Client: The target is a bacterial RelE-family toxin, with this sequence: MQYPDAEQPLKAWVDEAKNAQWRSPHDIKEKYKNASILKNNRVVFNIKGNEYRLIVSIFYPAGWLYIKFIGTHKQYDTIDANIIELKEFKK

The starting nanobody is: QVQLVESGGGLVQPGGSLRLSCAASGFTFSGNGIDAMGWFRQAPGQGLEAVAAIKLRSGTAYYADSVKGRFTISRDNSKNTLYLQMNSLRAEDTAVYYCAALERYLYIFHGSPAYWGQGTLVTVSS

Co-folded model of the target and the binder:
Amino acid sequence: MQYPDAEQPLKAWVDEAKNAQWRSPHDIKEKYKNASILKNNRVVFNIKGNEYRLIVSIFYPAGWLYIKFIGTHKQYDTIDANIIELKEFKK
Amino acid sequence: QVQLVESGGGLVQPGGSLRLSCAASGFTFSGNGIDAMGWFRQAPGQGLEAVAAIKLRSGTAYYADSVKGRFTISRDNSKNTLYLQMNSLRAEDTAVYYCAALERYLYIFHGSPAYWGQGTLVTVSS
Repeated sequence: MQYPDAEQPLKAWVDEAKNAQWRSPHDIKEKYKNASILKNNRVVFNIKGNEYRLIVSIFYPAGWLYIKFIGTHKQYDTIDANIIELKEFKK
Repeated sequence: QVQLVESGGGLVQPGGSLRLSCAASGFTFSGNGIDAMGWFRQAPGQGLEAVAAIKLRSGTAYYADSVKGRFTISRDNSKNTLYLQMNSLRAEDTAVYYCAALERYLYIFHGSPAYWGQGTLVTVSS
């Protein structure tokens, strides 16, 4: 699935995330009030307003972020945000 | 090419211990390119959860709160092998454990190019 109109908003999010030093979900909610905090250190971000959802898993001790999903809000409604894995990972 | 092979999983009673190993090939722990390694786990019906990580050069270790004090990550550069010593095991530690190799840009992963093993099953049950 390709989303050309999400490319620049995603790059902006990536730049902010690289520099954020998030220590906990509280730090994320301070900057991203509309982000959803899920189980297992997952967070759902809105990209380009409400058009796209980005699911990230965060290992807060090391500051590591793993993209689990990027898609439209319609696609997001068809998946389980708590368990979805990016297709490129082996399981 | 990079390969990671986990071993050491099995069935253990609560309170018991296991030591997981991850043999790496296709790169060296003392080389450039791979900055850190870690252990992740996936319980039935759950997403992947980071458990522990270690920076290969410094030996600095990081732990999820759920395992801190019970699990110890380490590595042996001469054997190119990563370890996870798991003590005081609990039923909630039951999962498939995966070894992973991580590049220096640690804060965002796009599935690839992080390298993953096939996993080793740990079952903690009476």

Consultant: All the structures and binding effects we discuss are computed, and none is measured.

Client: In the binder's CDR3, Y107 touches target K18 and forms a backbone hydrogen bond with L65, while H110 grazes target I67, L86 and E88. Tell me whether Y107L+H110Y affects binding.

Consultant: It doesn't appear to in the predictions, so the starting design remains our reference, the best so far. L107 keeps the tyrosine's contacts, Y110 rests against target I67, and binder G111 gains a backbone bond to I67. Backbone pairing at 107 probably needs no aromatic ring.

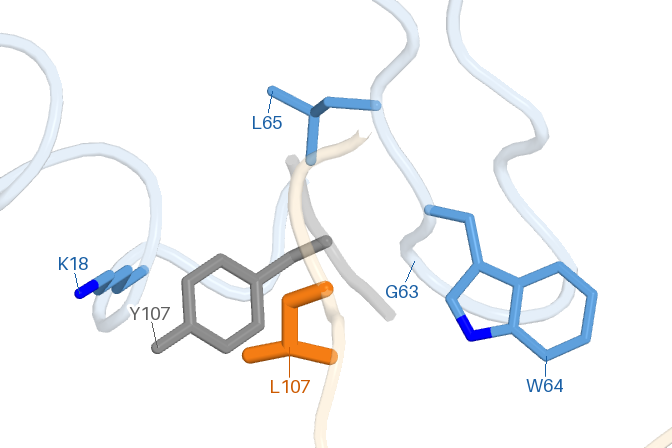
Y107L beside target K18, W64 and L65, with the old side chain gray, the new one orange and target residues blue. Throughout, dashed lines are the polar contacts of just the one model drawn; some don't hold up in repeat predictions, and the text doesn't count them.

Client: Binder H110 has only those glancing contacts, and S112 hydrogen-bonds to target E88 through backbone. Does H110M+S112G show enhanced affinity over the reference?

Consultant: Yes, predicted affinity is enhanced, and this variant becomes the reference. M110 settles against target I67 and L86, G112 skims Y66 and F89, and binder G111 gains backbone bonds to target I67 and K68. Flexible, nonpolar methionine may suit that hydrophobic patch while glycine lets the loop turn, though their effects aren't separated.

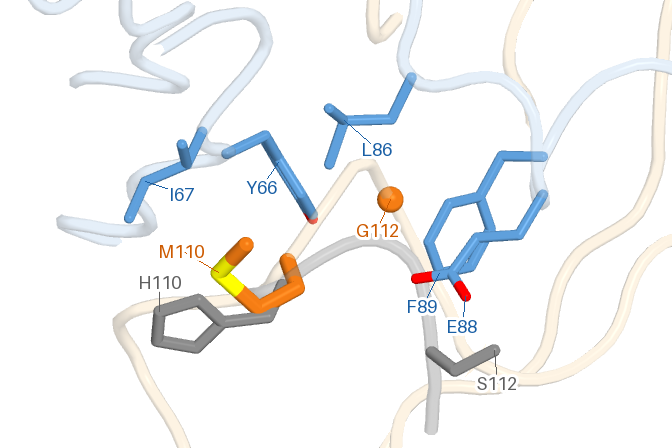
H110M+S112G with target Y66, I67, L86, E88 and F89.

Client: M110I+G111S replaces that methionine on target I67 and L86, and the glycine bonded to I67 and K68. Does it enhance binding?

Consultant: No, it reduces predicted binding. Both new residues merely brush the target, and the backbone bonds at 111 disappear. Branched isoleucine may reach less well, or serine may resist a backbone shape that glycine adopts easily.

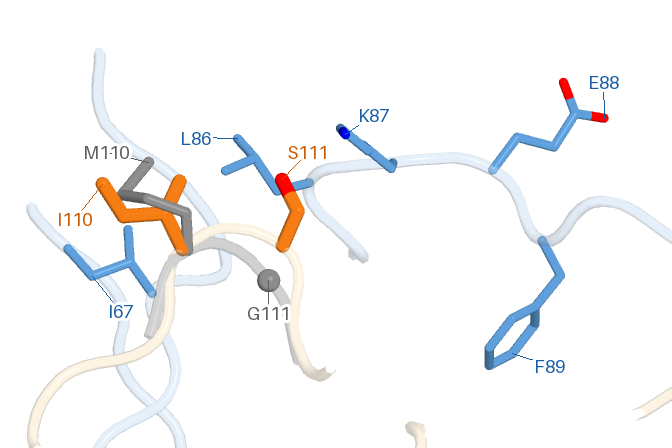
M110I+G111S with target I67, L86 and K87.

Client: Binder L102 touches target W64. F109 lies against target W64 and Y66, and pairs with the backbone of L65 and I67. Tell me whether L102P+F109S affects binding.

Consultant: It seems to: predicted binding improves, and both substitutions are carried forward. P102 still touches W64, and S109 keeps the pairing without the ring's contacts. Binder F40 gains target W64 and binder A53 gains target F59, although binder I108 leaves target V14 and I67. Less bulk may let the nanobody's body sit closer.

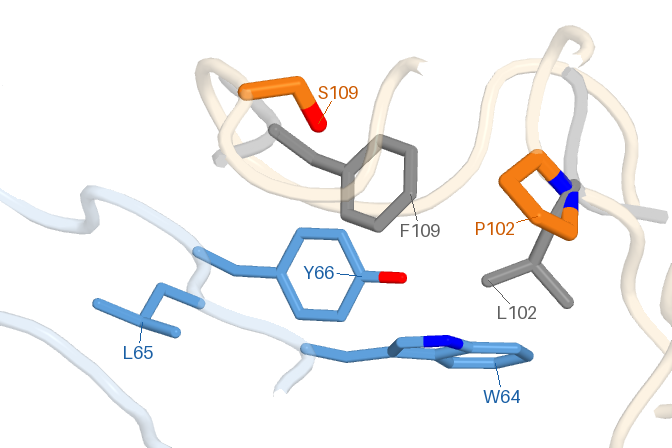
L102P+F109S with target W64, L65 and Y66.

Client: G38 in the binder's CDR1 just reaches target W64, which binder P102 leans on. Does G38R+P102L show enhanced affinity over the reference?

Consultant: No, predicted affinity is greatly diminished, with no reliable bound arrangement. Leucine is accommodated at 102 in the starting design, so I suspect the long, charged arginine lacks room beside W64.

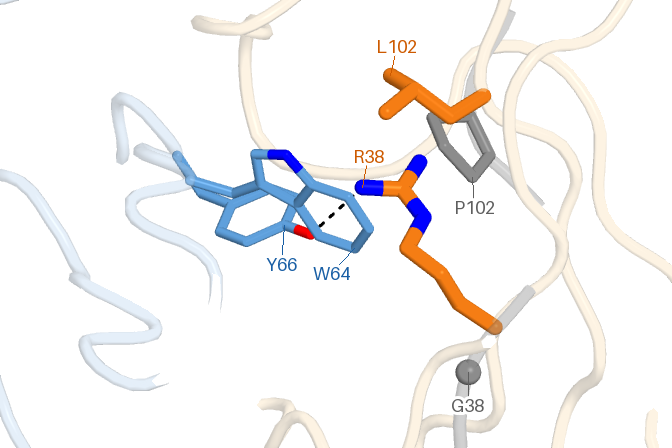
G38R+P102L with target W64 and Y66.

Client: Binder S109 pairs with target L65 and I67, and G112 skims target Y66 and F89. Does S109F+G112S enhance binding?

Consultant: No, it sharply reduces predicted binding, and the binder's placement is too uncertain for contacts to explain why. Both substitutions restore starting residues, which suggests that their fit depends on the rest of the loop.

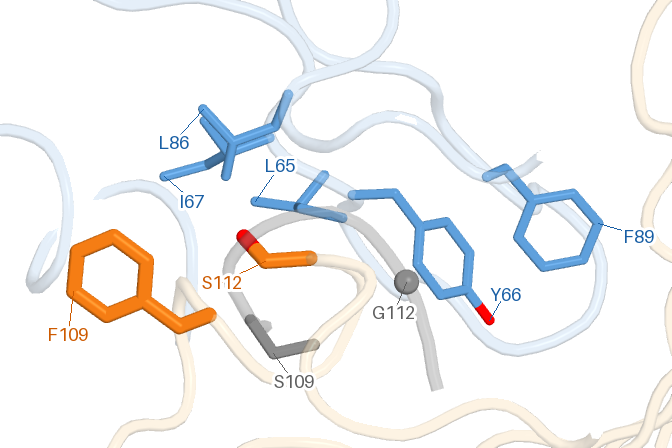
S109F+G112S with target L65, Y66, I67 and F89.

Client: A53 in the binder's CDR2 meets target F59 and W64, while I108 meets target A17, K18 and L65. Tell me whether A53F+I108F affects binding.

Consultant: It seems to: modelled binding weakens greatly, and no dependable complex emerges. Either ring could overfill a space that already fits its residue, even among hydrophobic neighbours.

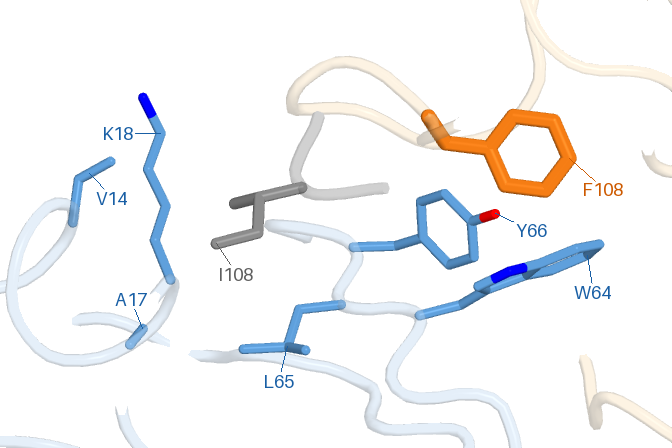
I108F laid onto the earlier design's pose, with target V14, A17, K18 and L65.

Client: Binder Y62 covers target F59, P61 and A62, and G111 bonds to target I67 and K68. Does Y62W+G111F show enhanced affinity?

Consultant: No, computed affinity is much diminished, and the docking is unresolved. Phenylalanine may disrupt the glycine turn, and tryptophan may be too broad for the tyrosine's site.

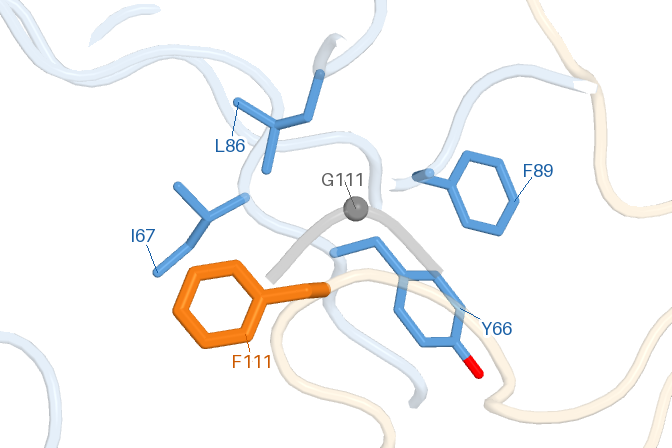
G111F laid onto the earlier design's pose, with target Y66, I67, L86 and F89.

Client: G111L+P113L changes that same bonded glycine and a proline resting on target Y66. Does it enhance binding?

Consultant: No, it reduces predicted binding, and the binder shifts. L113 keeps Y66, while L111 touches target W64 and Y66 and pairs with L65 instead of I67. Contacts form elsewhere, but binder F40 and P102 lose target W64, and binder L48 loses its bond to target E85. The loop seems to slip into a less favorable alignment.

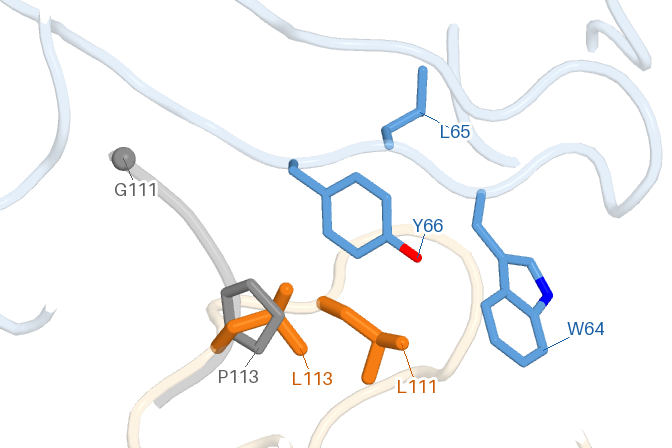
G111L+P113L with target W64, L65 and Y66, the old binder laid onto the new pose.

Client: Y62F+S109M alters the tyrosine over target F59, P61 and A62, and the serine paired with L65 and I67. Tell me whether it affects binding.

Consultant: It seems to: predicted binding weakens substantially. Yet both positions keep their contacts, and M109 adds target W64 and Y66, while binder Y107 loses W64. The contacts don't readily explain so large a drop.

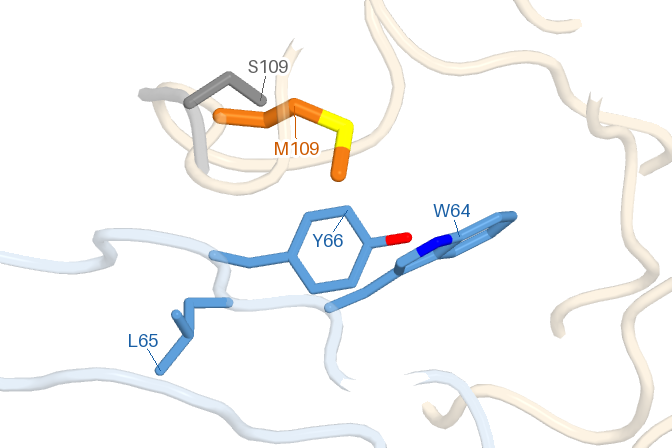
S109M with target W64, L65 and Y66.

Client: Y62N+S109G replaces the same pair, with the same target partners. Does it show enhanced affinity over the reference?

Consultant: No, expected affinity falls steeply, and no trustworthy binding geometry emerges. Asparagine probably cannot cover target F59 and P61 as a ring does, and glycine may loosen the paired strand.

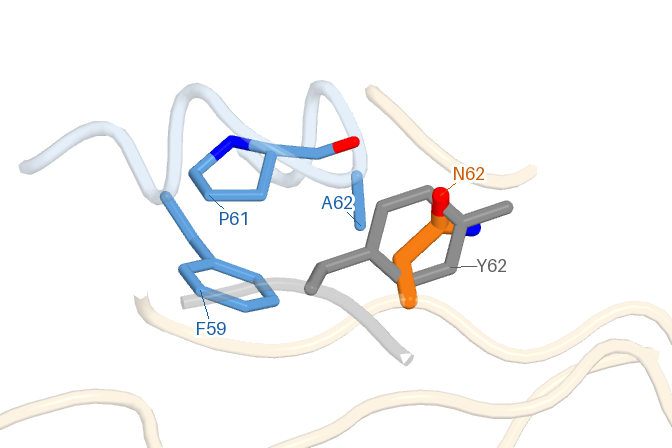
Y62N with target F59, P61 and A62.

Client: Binder M37 only grazes target W64, as G112 does target Y66 and F89. Does M37W+G112Q enhance binding?

Consultant: No, it greatly reduces modelled binding. W37 makes no lasting target contact, and Q112 hardly reaches Y66. Binder L48, A53 and Y107 lose their packing against target E85, F59 and W64, respectively. The added bulk may distort the nanobody or its loop.

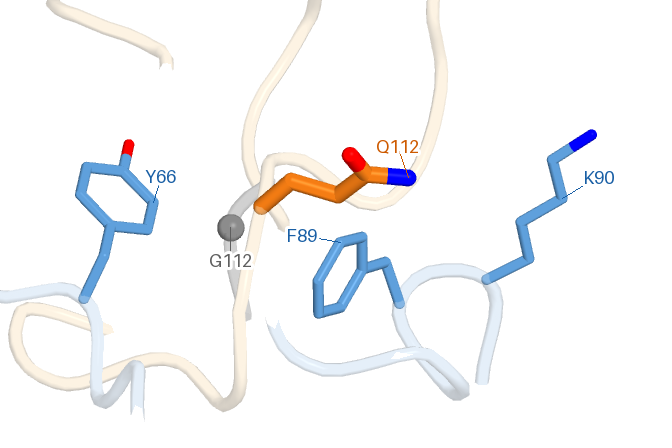
G112Q with target Y66, F89 and K90.

Client: In the binder's CDR1, G33 has no consistent target contact, and A36 now only brushes target W64. Tell me whether G33Y+A36Q affects binding.

Consultant: It seems to: predicted binding improves, making this variant the reference. Q36 lies against W64 and hydrogen-bonds to it, while Y33 finds no steady partner. Glutamine's reach and polar tip offer a plausible explanation, though Y33 could contribute indirectly.

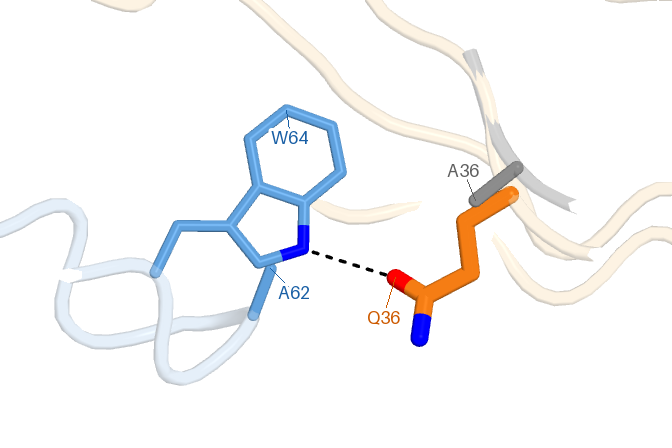
A36Q with target A62 and W64.

Client: Binder G38 lightly touches target W64, and S109 pairs with target L65 and I67. Does G38A+S109D show enhanced affinity over this reference?

Consultant: No, predicted affinity is diminished. A38 presses against W64, and D109 keeps the pairing and adds target Y66, but binder F40 loses Y66. A charge beside that ring may be costly, or the added methyl may crowd the interface.

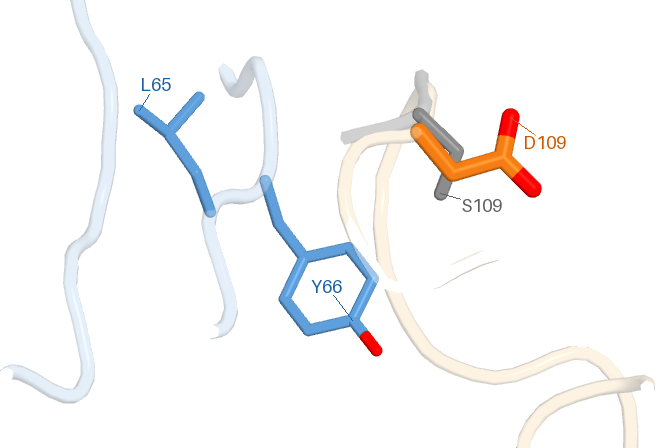
S109D with target L65 and Y66.

Client: S109L+G112S replaces that paired serine and the glycine skimming target Y66. Does it enhance binding?

Consultant: No, it strongly reduces computed binding. L109 loses the backbone pairing, S112 makes only faint contacts, and binder L48 and A53 lose packing against target E85 and F59. Together, the larger residues may unseat the loop.

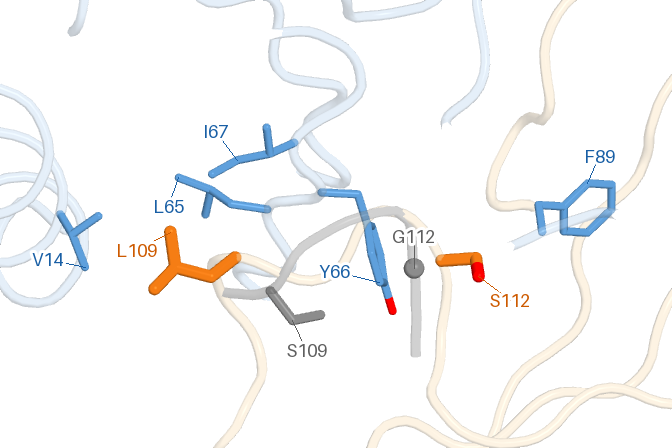
S109L+G112S with target L65, Y66, I67 and F89.

Client: Binder S109 bonds to target L65 and I67, and M110 rests on target I67 and L86. Tell me whether S109L+M110H affects binding.

Consultant: It seems to: predicted binding weakens greatly. Here L109 keeps the pairing and touches target Y66, so leucine needn't break those bonds. H110 only grazes its neighbours, however, and binder P113 and L48 lose packing against target Y66 and E85. Crowding at 109 and poorer hydrophobic contact at 110 may both matter.

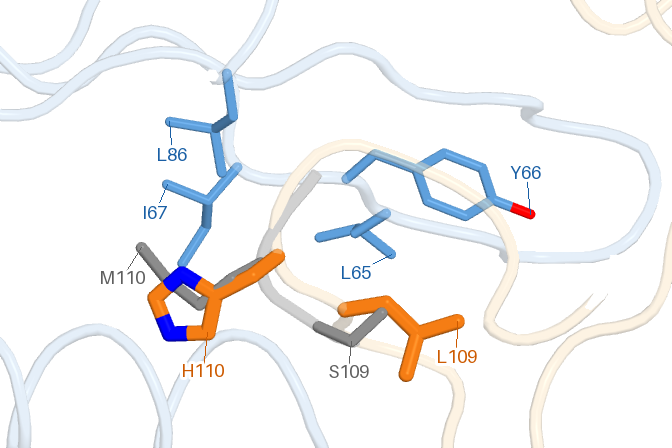
S109L+M110H with target L65, Y66, I67 and L86.

Client: Which design comes out best overall?

Consultant: The one carrying G33Y+A36Q+L102P+F109S+H110M+S112G, which has a confidently modelled interface and is predicted to bind far better than the start. Its sequence is: QVQLVESGGGLVQPGGSLRLSCAASGFTFSGNYIDQMGWFRQAPGQGLEAVAAIKLRSGTAYYADSVKGRFTISRDNSKNTLYLQMNSLRAEDTAVYYCAAPERYLYISMGGPAYWGQGTLVTVSS

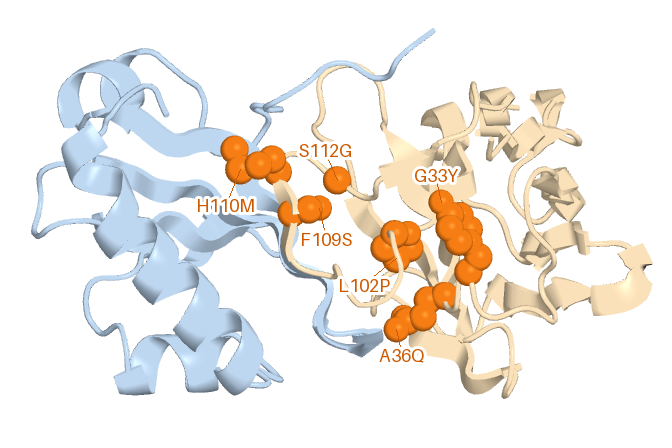
The whole final complex, with the target pale blue, the binder pale orange and side chains that differ from the start as orange spheres.

Client: What does this target want from a binder?

Consultant: The predictions favor a CDR3 whose backbone, at 107, 109 and 111, pairs with the target strand at L65 and I67. Around it, binder Q36, F40, A53, P102 and Y107 enclose target W64, and binder Y62 covers target F59 and P61. Framework residues L48, Y98 and W116 meet target F89.

Because the substitutions come in pairs, individual preferences are inferences. The predictions favor a side chain that can reach and hydrogen-bond at 36, compact proline at 102, small, neutral serine at 109, a flexible hydrophobic residue at 110, tyrosine at 62, and glycine at 38, 111 and 112. They argue against bulk or charge at 38 and 109, large rings at 53 and 108 together, and any added contact that costs the surrounding fit.